# Fitting an antibody Fv to the DNA mismatch repair protein Vsr

This site on Vsr mixes acidic and basic helix residues with exposed nonpolar side chains on helices and strands. An antibody has to cover the greasy parts without stripping water from charges it cannot pair.

Target: MQANRSRDTKPELALRRAVHARGLRYRVATRPLPALRRTADLVFPRQKVAVFLDGCFWHGCPEHHTKAARNSEYWKAKVRRNRERDVDTTERLTGEGWVVIRFWEHEDPLAAALIVERAVKDRNASR

Starting Fv: VH: QVQLVQSGSEVKKPGASVKVSCKASGYLFFFHVTSWVRQAPGQGLEWMGWINNVRRKTKYGNNLQGRVTVTTDTSTATAYMEVRSLTSDDTAVYYCARAVDGGFQISIDVWGQGTLVTVSS VL: DVVMTQSPLSLPVTLGQPASISCRSSQSLDDDDVVHALNWFQQRPGQSPRRLIYKMKTLDSGVPDRFSGSGSGTTFTLKISRVEAEDVGIYYCMQSSGDRLTFGQGTKVEIK

Computed backbone of the complex, before any changes:
Amino acid sequence: MQANRSRDTKPELALRRAVHARGLRYRVATRPLPALRRTADLVFPRQKVAVFLDGCFWHGCPEHHTKAARNSEYWKAKVRRNRERDVDTTERLTGEGWVVIRFWEHEDPLAAALIVERAVKDRNASR
Amino acid sequence: QVQLVQSGSEVKKPGASVKVSCKASGYLFFFHVTSWVRQAPGQGLEWMGWINNVRRKTKYGNNLQGRVTVTTDTSTATAYMEVRSLTSDDTAVYYCARAVDGGFQISIDVWGQGTLVTVSS
Amino acid sequence: DVVMTQSPLSLPVTLGQPASISCRSSQSLDDDDVVHALNWFQQRPGQSPRRLIYKMKTLDSGVPDRFSGSGSGTTFTLKISRVEAEDVGIYYCMQSSGDRLTFGQGTKVEIK
């Protein structure tokens, strides 16, 4: 199991590189809504697109979420809080007109970058 | 205005298939989940399945025995649901609904007007 | 799948009086990997369902504050503080844990 200790993790860098290779410009680790203390991994402020890369361990991925029997109370509480926060963040940003895109860390960063590119282009076209 | 407009009512014979369409407007269709729910006469709501274009994933309810297929055409912002091998037990109003992918869970927020499908001989 | 059980299934009410609808899950929605995945929907006669409450107690936009949700573990409640004529219809709870959805059977609210 991996501790969530540093920025620029391998999946995070892979996603950023893939998005950058498609010619997109973004901000990293930025609040989509300044008054809301919620940061997204990639932000396109003009297009109102926010991208979250969720670690399977701490955010409870349905495919890779493991039972927390060994350190159960602390880990269960942390995963529960992150899941509540993830749902709340998505609902609040969507209500403010943002396109919110969430990926698990196990997802293919090249495929993810295509989805991000589509969102940015669709927002540019619909503006 | 977020809106889901479904195809009209249908009458089918047992053994046939039905395909219901759901045209979305007022939002970026590709980036929202579409869920399907049915309601037999005088009965409650039964979740049938959803399709998530972003994750390229579908999921189906356990009681449908592999007879249901959900698809989308993102160029027309239209979702489709097909039920094969119809029986009289499939007589119901079929709803499409928009859902928000919150990561771990899918939350239905907007519903279509429903499509009555009647299966009779 | 998580089974959702509503009670009562039929609830005759008097205008202006409170109403309460119960929903029970076959497994805890607080003690599992899923928290606050409970939603409430209203279906007025002849209409599609409408979301009233998500995350167990958060009112959806445009929902009157006479509606409230509460609960924990396996037991959840929808309350209407003062029933109005427009509140007639069928009310459903729904859990959305993981990637599968299940509904309660519905509670029909009607005026006495």

All structures and outcomes here are computed predictions that no measurement has verified. Numbering is sequential along each chain, not by an antibody scheme. Each mutant is built on, and compared with, the best design so far, called the template.

## 1. Heavy-chain Phe30Trp and Phe104Asp

Together, these edits greatly weaken predicted binding. In the template, heavy-chain Phe30 rests on target Ile115 and Arg118, and heavy-chain Phe104 on target Pro62 and Arg83. The mutant cannot be placed reliably, so either the larger ring or the swap of a ring for a charge could be responsible. Neither edit is kept.

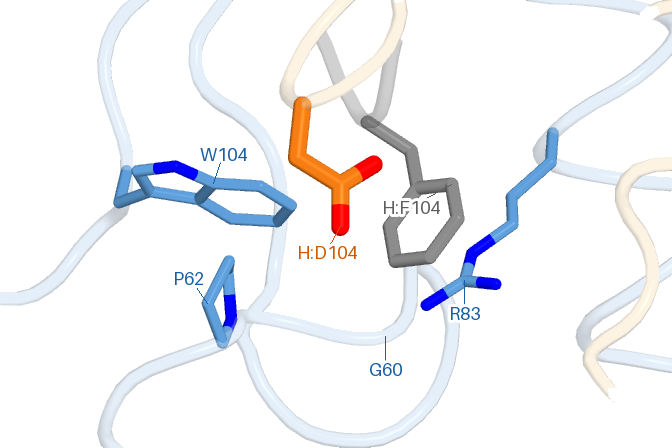
Heavy-chain Phe104Asp, with the old side chain gray, the new one orange, and target Gly60, Pro62, Arg83 and Trp104 blue. These views use one predicted model apiece and draw its polar contacts as dashes; the text counts only contacts that most of the models share.

## 2. Heavy-chain Phe31Glu and Val100Thr

This mutant is predicted to bind far less tightly than the template. Heavy-chain Phe31 normally sits among target Val99, Ile101, Ile115, Arg118 and Ala119, while heavy-chain Val100 touches target Thr90. No dependable pose emerges. Burying a carboxylate in that mostly nonpolar patch is probably costly, though the threonine may contribute. The template stays.

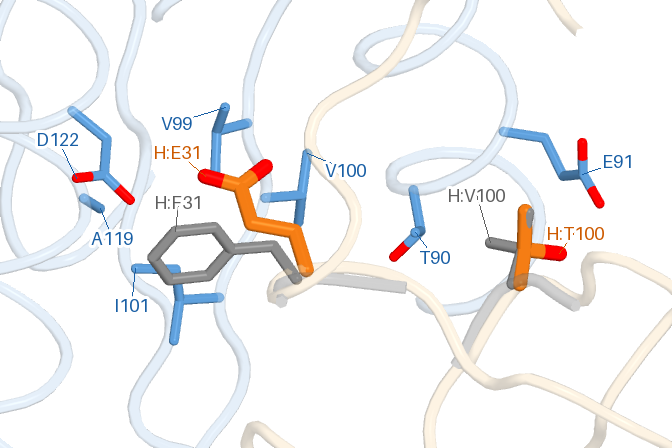
Heavy-chain Phe31Glu and Val100Thr laid onto the earlier pose, near target Thr90, Val99, Ile101 and Ala119.

## 3. Heavy-chain Leu28Ser and light-chain Asp32Glu

The Fv bearing these edits outperforms the template in the prediction and replaces it. Heavy-chain Leu28 lay against target Val99, Asp122 and Arg123; serine instead hydrogen-bonds to that arginine. Light-chain Asp32 only grazed target Arg80, whereas the longer glutamate forms salt bridges with target Arg70 and Lys76. Heavy-chain Val100 and Phe104 also gain packing on target Thr94 and Trp104, respectively. Both edits plausibly suit their charged surroundings, but the credit cannot be divided.

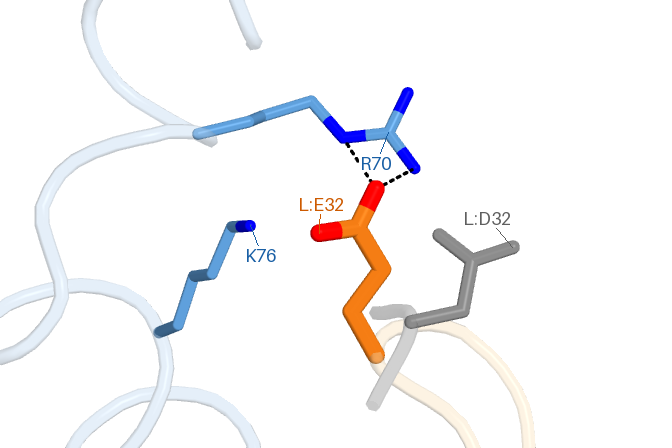
Light-chain Asp32Glu with target Arg70 and Lys76.

## 4. Heavy-chain Gln105Tyr and light-chain Asp33Gly

Given these edits, the mutant is expected to fall short of the template, which stays. The tyrosine packs against target Val87, which glutamine only brushed. Light-chain position 33, however, trades a salt bridge with target Arg70 and a backbone hydrogen bond to target Arg83 for a backbone bond to target Arg80. Light-chain Asp30 and Glu32 lose salt bridges too, suggesting that disruption of this acidic loop outweighs the added packing.

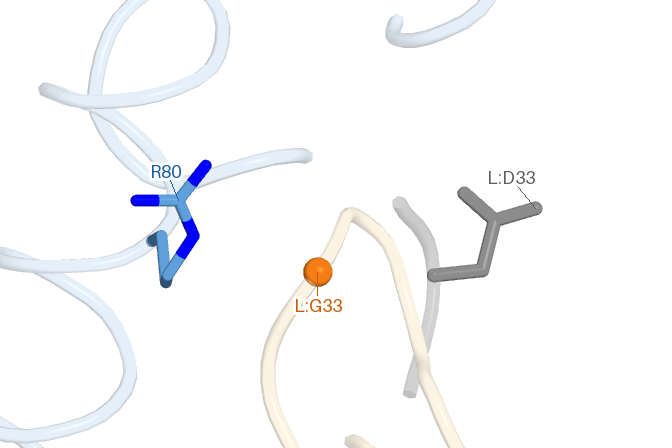
Light-chain Asp33Gly near target Arg80, with the old binder laid onto the new pose.

## 5. Heavy-chain Phe30Tyr and Phe31Lys

With this pair in place, modelled binding is much weaker, and both edits are dropped. Heavy-chain Phe30, which leans on target Arg118, gains a hydroxyl, while lysine brings a charge to the patch around target Val99 and Ile101. The mutant's pose is uncertain, but poor results with either charge at heavy-chain position 31 suggest that the patch prefers a nonpolar partner.

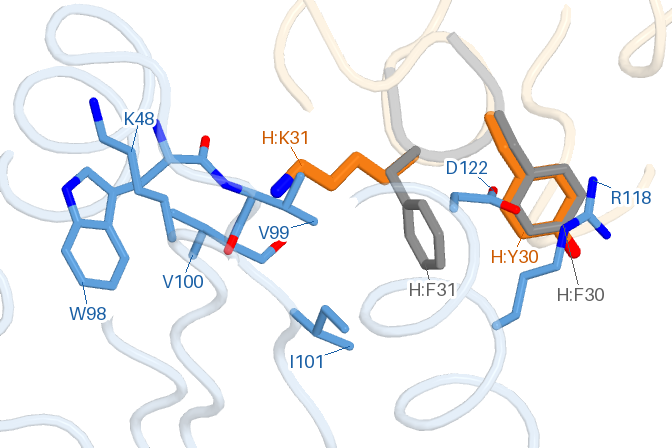
Heavy-chain Phe30Tyr and Phe31Lys laid onto the earlier pose, near target Val99, Ile101, Arg118 and Asp122.

## 6. Heavy-chain Phe30Leu and light-chain Asp30Glu

These edits sharply weaken predicted binding, so the template stands. Both look conservative, yet no reliable complex results. Leucine lacks the flat face that heavy-chain Phe30 offers target Arg118, and lengthening light-chain Asp30 may upset its salt bridge with target Arg80. Either could explain the loss.

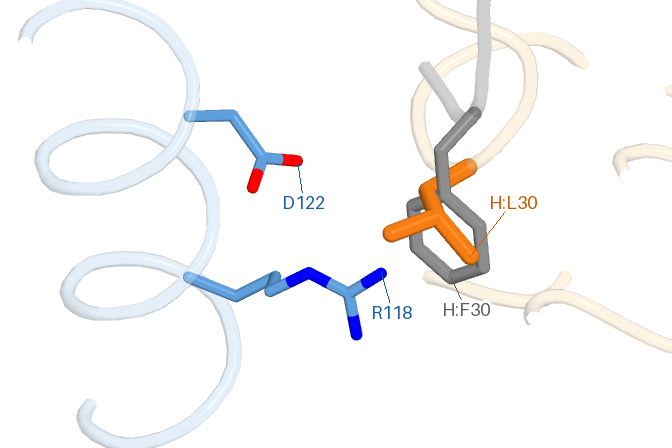
Heavy-chain Phe30Leu with target Arg118 and Asp122.

## 7. Heavy-chain Val54Ile and Arg55Gln

This mutant is computed to bind less tightly than the template and is set aside. Isoleucine skims target Ile115 just as valine did. Heavy-chain Arg55 only lightly touches target Arg102 in the template, and glutamine finds no steady partner. Farther away, light-chain Glu32 loses its salt bridge to target Lys76, and light-chain Asp33 its backbone bond to target Arg83. The local contacts explain little, although losing a positive charge near target Glu107, the arginine's partner in the starting design, may matter.

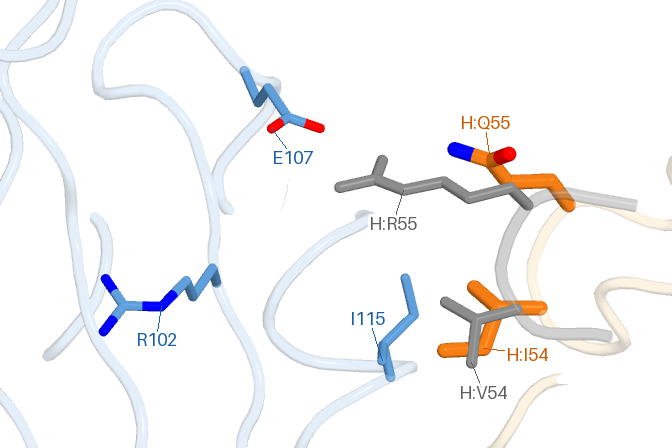
Heavy-chain Val54Ile and Arg55Gln with target Arg102, Glu107 and Ile115.

## 8. Heavy-chain Phe30Tyr and Phe31Met

The Fv carrying this pair is predicted to underperform the template by a wide margin and is discarded. It has no trustworthy pose. Methionine is nonpolar, so the patch around target Ile101 may need the shape of a ring as well as its greasiness. However, heavy-chain Phe30Tyr also appeared in mutant 5, and its hydroxyl near target Arg118 could account for both results.

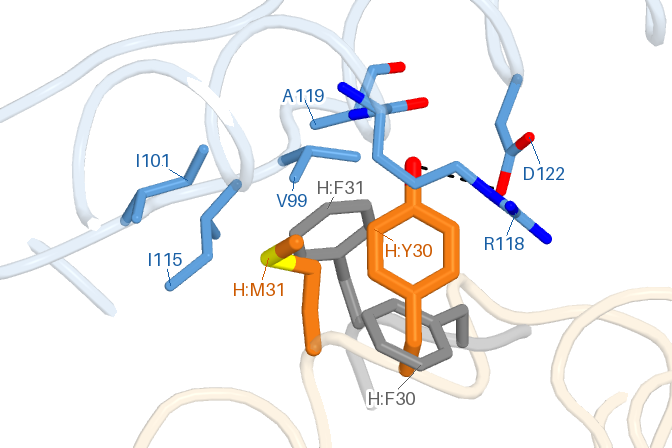
Heavy-chain Phe30Tyr and Phe31Met with target Val99, Ile101, Ile115 and Arg118.

## 9. Heavy-chain Arg98Thr and light-chain Glu32Ser

Given these edits, expect binding far short of the template's; neither is kept. Serine cannot reproduce the salt bridges from light-chain Glu32 to target Arg70 and Lys76. Heavy-chain Arg98 hardly reaches target Thr94, but it sits at the base of CDR-H3 and might support that loop's shape. Without a credible pose, both explanations remain open.

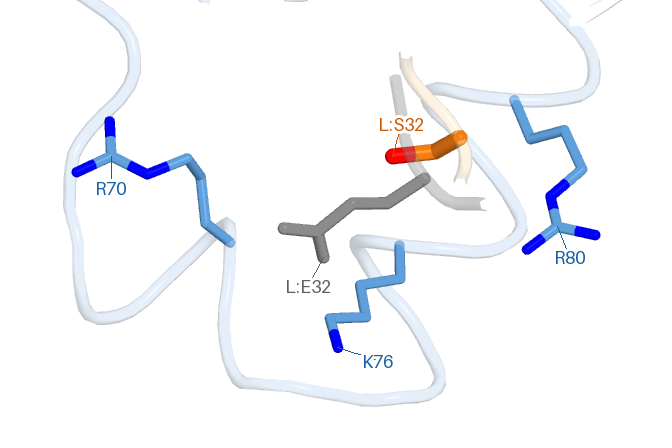
Light-chain Glu32Ser with target Arg70, Lys76 and Arg80.

## 10. Heavy-chain Phe30Leu and Val100Arg

With both in place, predicted binding is far weaker, and the template is unchanged. Heavy-chain Val100 fits against target Thr90, Glu91 and Thr94. Arginine might seem a match for that glutamate, but it may be too long for the space. The complex is too uncertain to check, and the ring beside target Arg118 is also missing, as in mutant 6.

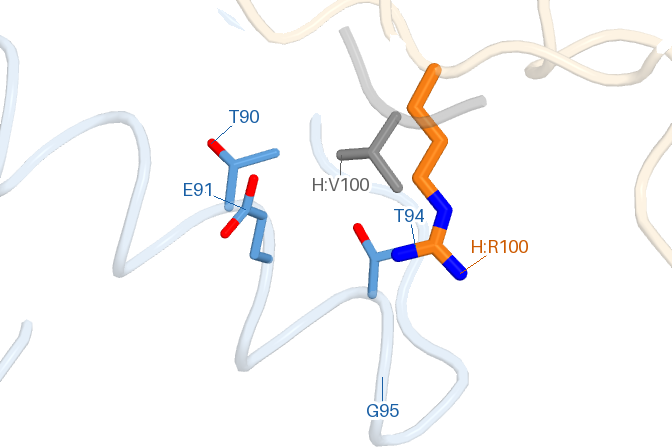
Heavy-chain Val100Arg with target Thr90, Glu91, Thr94 and Gly95.

## 11. Heavy-chain Val100Ile and Gly103Gln

These edits strengthen predicted binding, and both enter the template. Heavy-chain Gly103 had no lasting contact; glutamine hydrogen-bonds to target Arg102 and packs against it and target Trp104. The isoleucine keeps only target Thr94 among valine's packing partners. Around target Glu91, heavy-chain Ser107 gains a hydrogen bond and the like charge of heavy-chain Asp109 is no longer close. Filling unused space and easing repulsion could both help, though neither edit is tested alone.

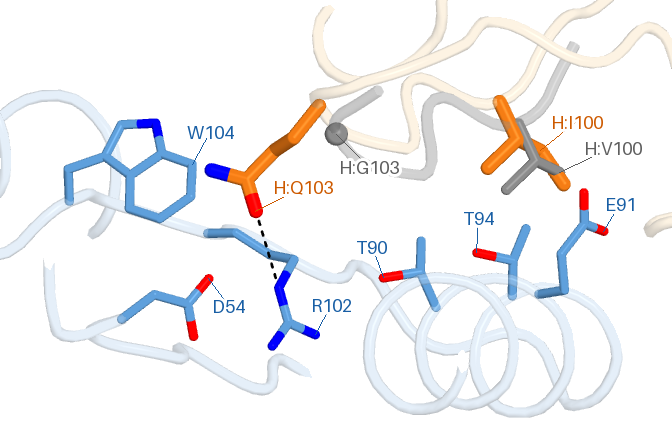
Heavy-chain Val100Ile and Gly103Gln with target Glu91, Thr94, Arg102 and Trp104.

## 12. Heavy-chain Gly102Val and Gln105Leu

This mutant is modelled to bind more tightly and becomes the template. Where glycine scarcely met target Val87, valine covers target Asp86, Val87 and Thr90. Leucine retains glutamine's contact with target Val87 and adds target Arg83.

The neighbours adjust. Heavy-chain Gln103 exchanges its hydrogen bond to target Arg102 for bonds to target Asp54 and Trp104 and a backbone bond to target Arg83, while heavy-chain Phe104 leaves target Arg83 and Trp104. Better aliphatic coverage of the helix is a likely contributor to the gain.

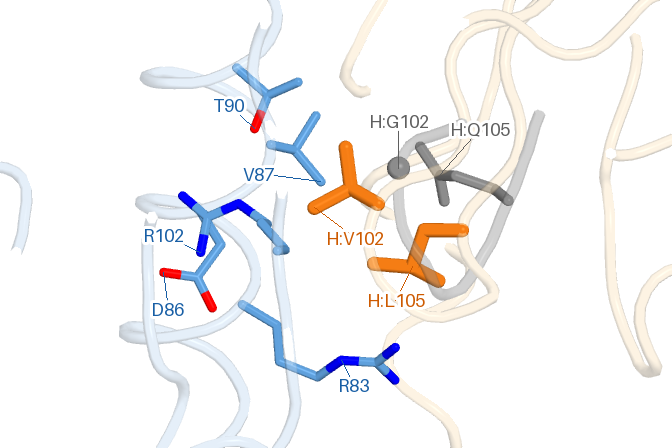
Heavy-chain Gly102Val and Gln105Leu with target Arg83, Asp86, Val87 and Thr90.

## 13. Light-chain His36Leu and Asp99Gly

The Fv bearing these edits performs about like the template in the prediction, and neither is adopted. Leucine preserves the histidine's packing on target Arg83 and Glu84 but loses its contacts with target Arg80, including a hydrogen bond to the backbone. A salt bridge from light-chain Asp30 to that arginine may compensate. Light-chain position 99 has no stable contact before or after.

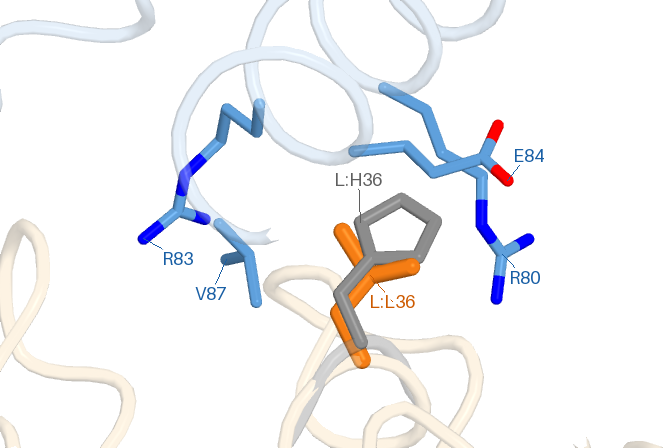
Light-chain His36Leu with target Arg80, Arg83, Glu84 and Val87.

## 14. Light-chain Glu32Asp and His36Leu

Given this pair, the mutant is expected to roughly equal the template, which is retained. Leucine behaves as before. Light-chain position 32 swaps a backbone bond to target Arg83 for packing and a salt bridge with target Arg80. Light-chain Asp33 and Lys55 gain salt bridges to target Arg83 and Asp88, respectively. These bring no clear benefit, perhaps because exposed ion pairs barely repay the water they displace.

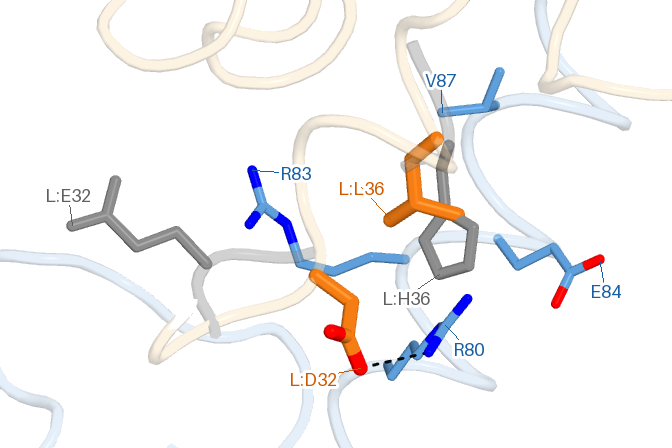
Light-chain Glu32Asp and His36Leu with target Arg80, Arg83, Glu84 and Val87.

## 15. Heavy-chain Arg55Gly and Ile100Phe

With these edits, computed binding is much weaker, and the template stays. Glycine removes the side chain with which heavy-chain Arg55 pairs with target Glu107 and hydrogen-bonds to the backbone of target Arg102. Phenylalanine may also be too bulky where heavy-chain Ile100 meets target Thr94. No convincing pose is available to distinguish these causes.

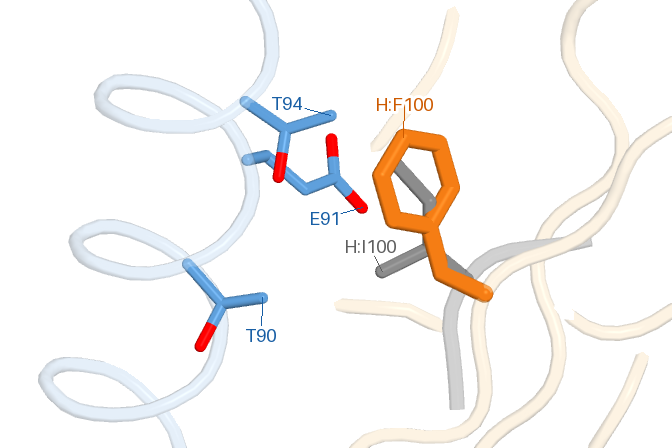
Heavy-chain Ile100Phe with target Thr90, Glu91 and Thr94.

## 16. Heavy-chain Val102Trp and light-chain His36Asp

This combination greatly weakens predicted binding and is not carried forward. Tryptophan keeps valine's contacts with target Val87 and Thr90 and trades target Asp86 for Glu91, but the pose shifts. Heavy-chain Ser28, Ile100 and Gln103 lose their respective links to target Arg123, Thr94 and Asp54, despite new contacts elsewhere. The aspartate gives up the histidine's interactions and sits close to negatively charged target Glu84. Crowding and repulsion are both plausible causes.

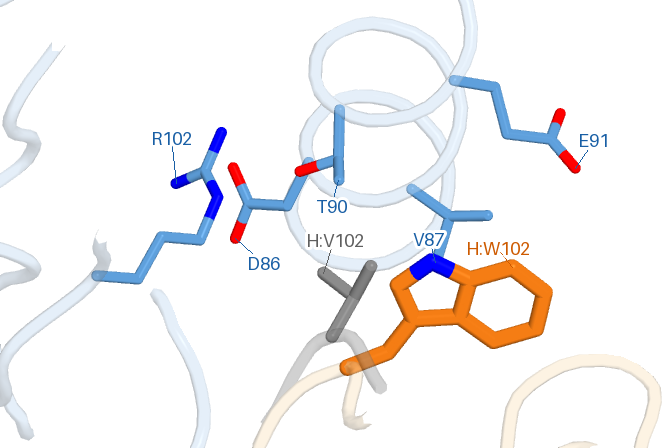
Heavy-chain Val102Trp with target Asp86, Val87, Thr90, Glu91 and Arg102.

## What Vsr wants from a binder

The best design is mutant 12, predicted to bind far better than the starting Fv. It carries heavy-chain Leu28Ser, Val100Ile, Gly102Val, Gly103Gln and Gln105Leu, plus light-chain Asp32Glu.

Final Fv: VH: QVQLVQSGSEVKKPGASVKVSCKASGYSFFFHVTSWVRQAPGQGLEWMGWINNVRRKTKYGNNLQGRVTVTTDTSTATAYMEVRSLTSDDTAVYYCARAIDVQFLISIDVWGQGTLVTVSS VL: DVVMTQSPLSLPVTLGQPASISCRSSQSLDDEDVVHALNWFQQRPGQSPRRLIYKMKTLDSGVPDRFSGSGSGTTFTLKISRVEAEDVGIYYCMQSSGDRLTFGQGTKVEIK

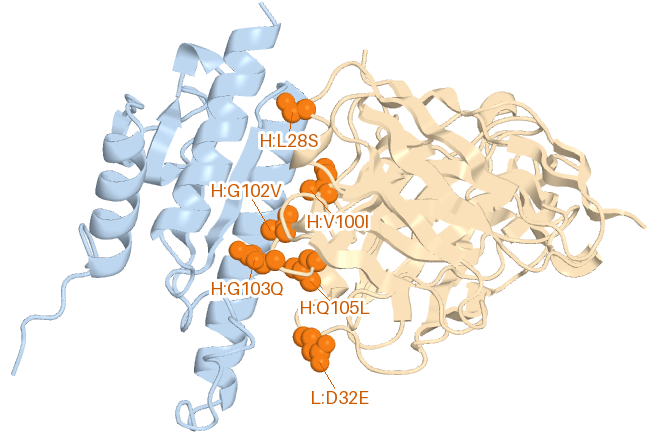
The final complex, with Vsr pale blue, the Fv pale orange, and side chains that differ from the start as orange spheres.

Because the edits came in pairs, single-position preferences are inferences. On the heavy chain, the predictions favor keeping Phe31 on the nonpolar patch around target Ile101, Phe30 against target Arg118 and Arg55 near target Glu107, with a small polar residue at position 28. In CDR-H3 they favor branched aliphatic side chains at 100, 102 and 105 along the target helix, glutamine at 103 reaching target Asp54 and Trp104, and the ring at 104 on target Pro62.

On the light chain, they favor acidic residues at 30, 32 and 33 facing target Arg80 and Arg83, while the unedited light-chain Arg51 and Lys55 pair with target Glu91 and Glu84. Light-chain position 32 appears to accept either acid, and 36 either histidine or leucine.

The predictions argue against replacing the CDR-H1 phenylalanines at 30 and 31, putting bulky residues at heavy-chain 100 or 102, stripping charge from the acidic light-chain loop, or placing a carboxylate beside target Glu84.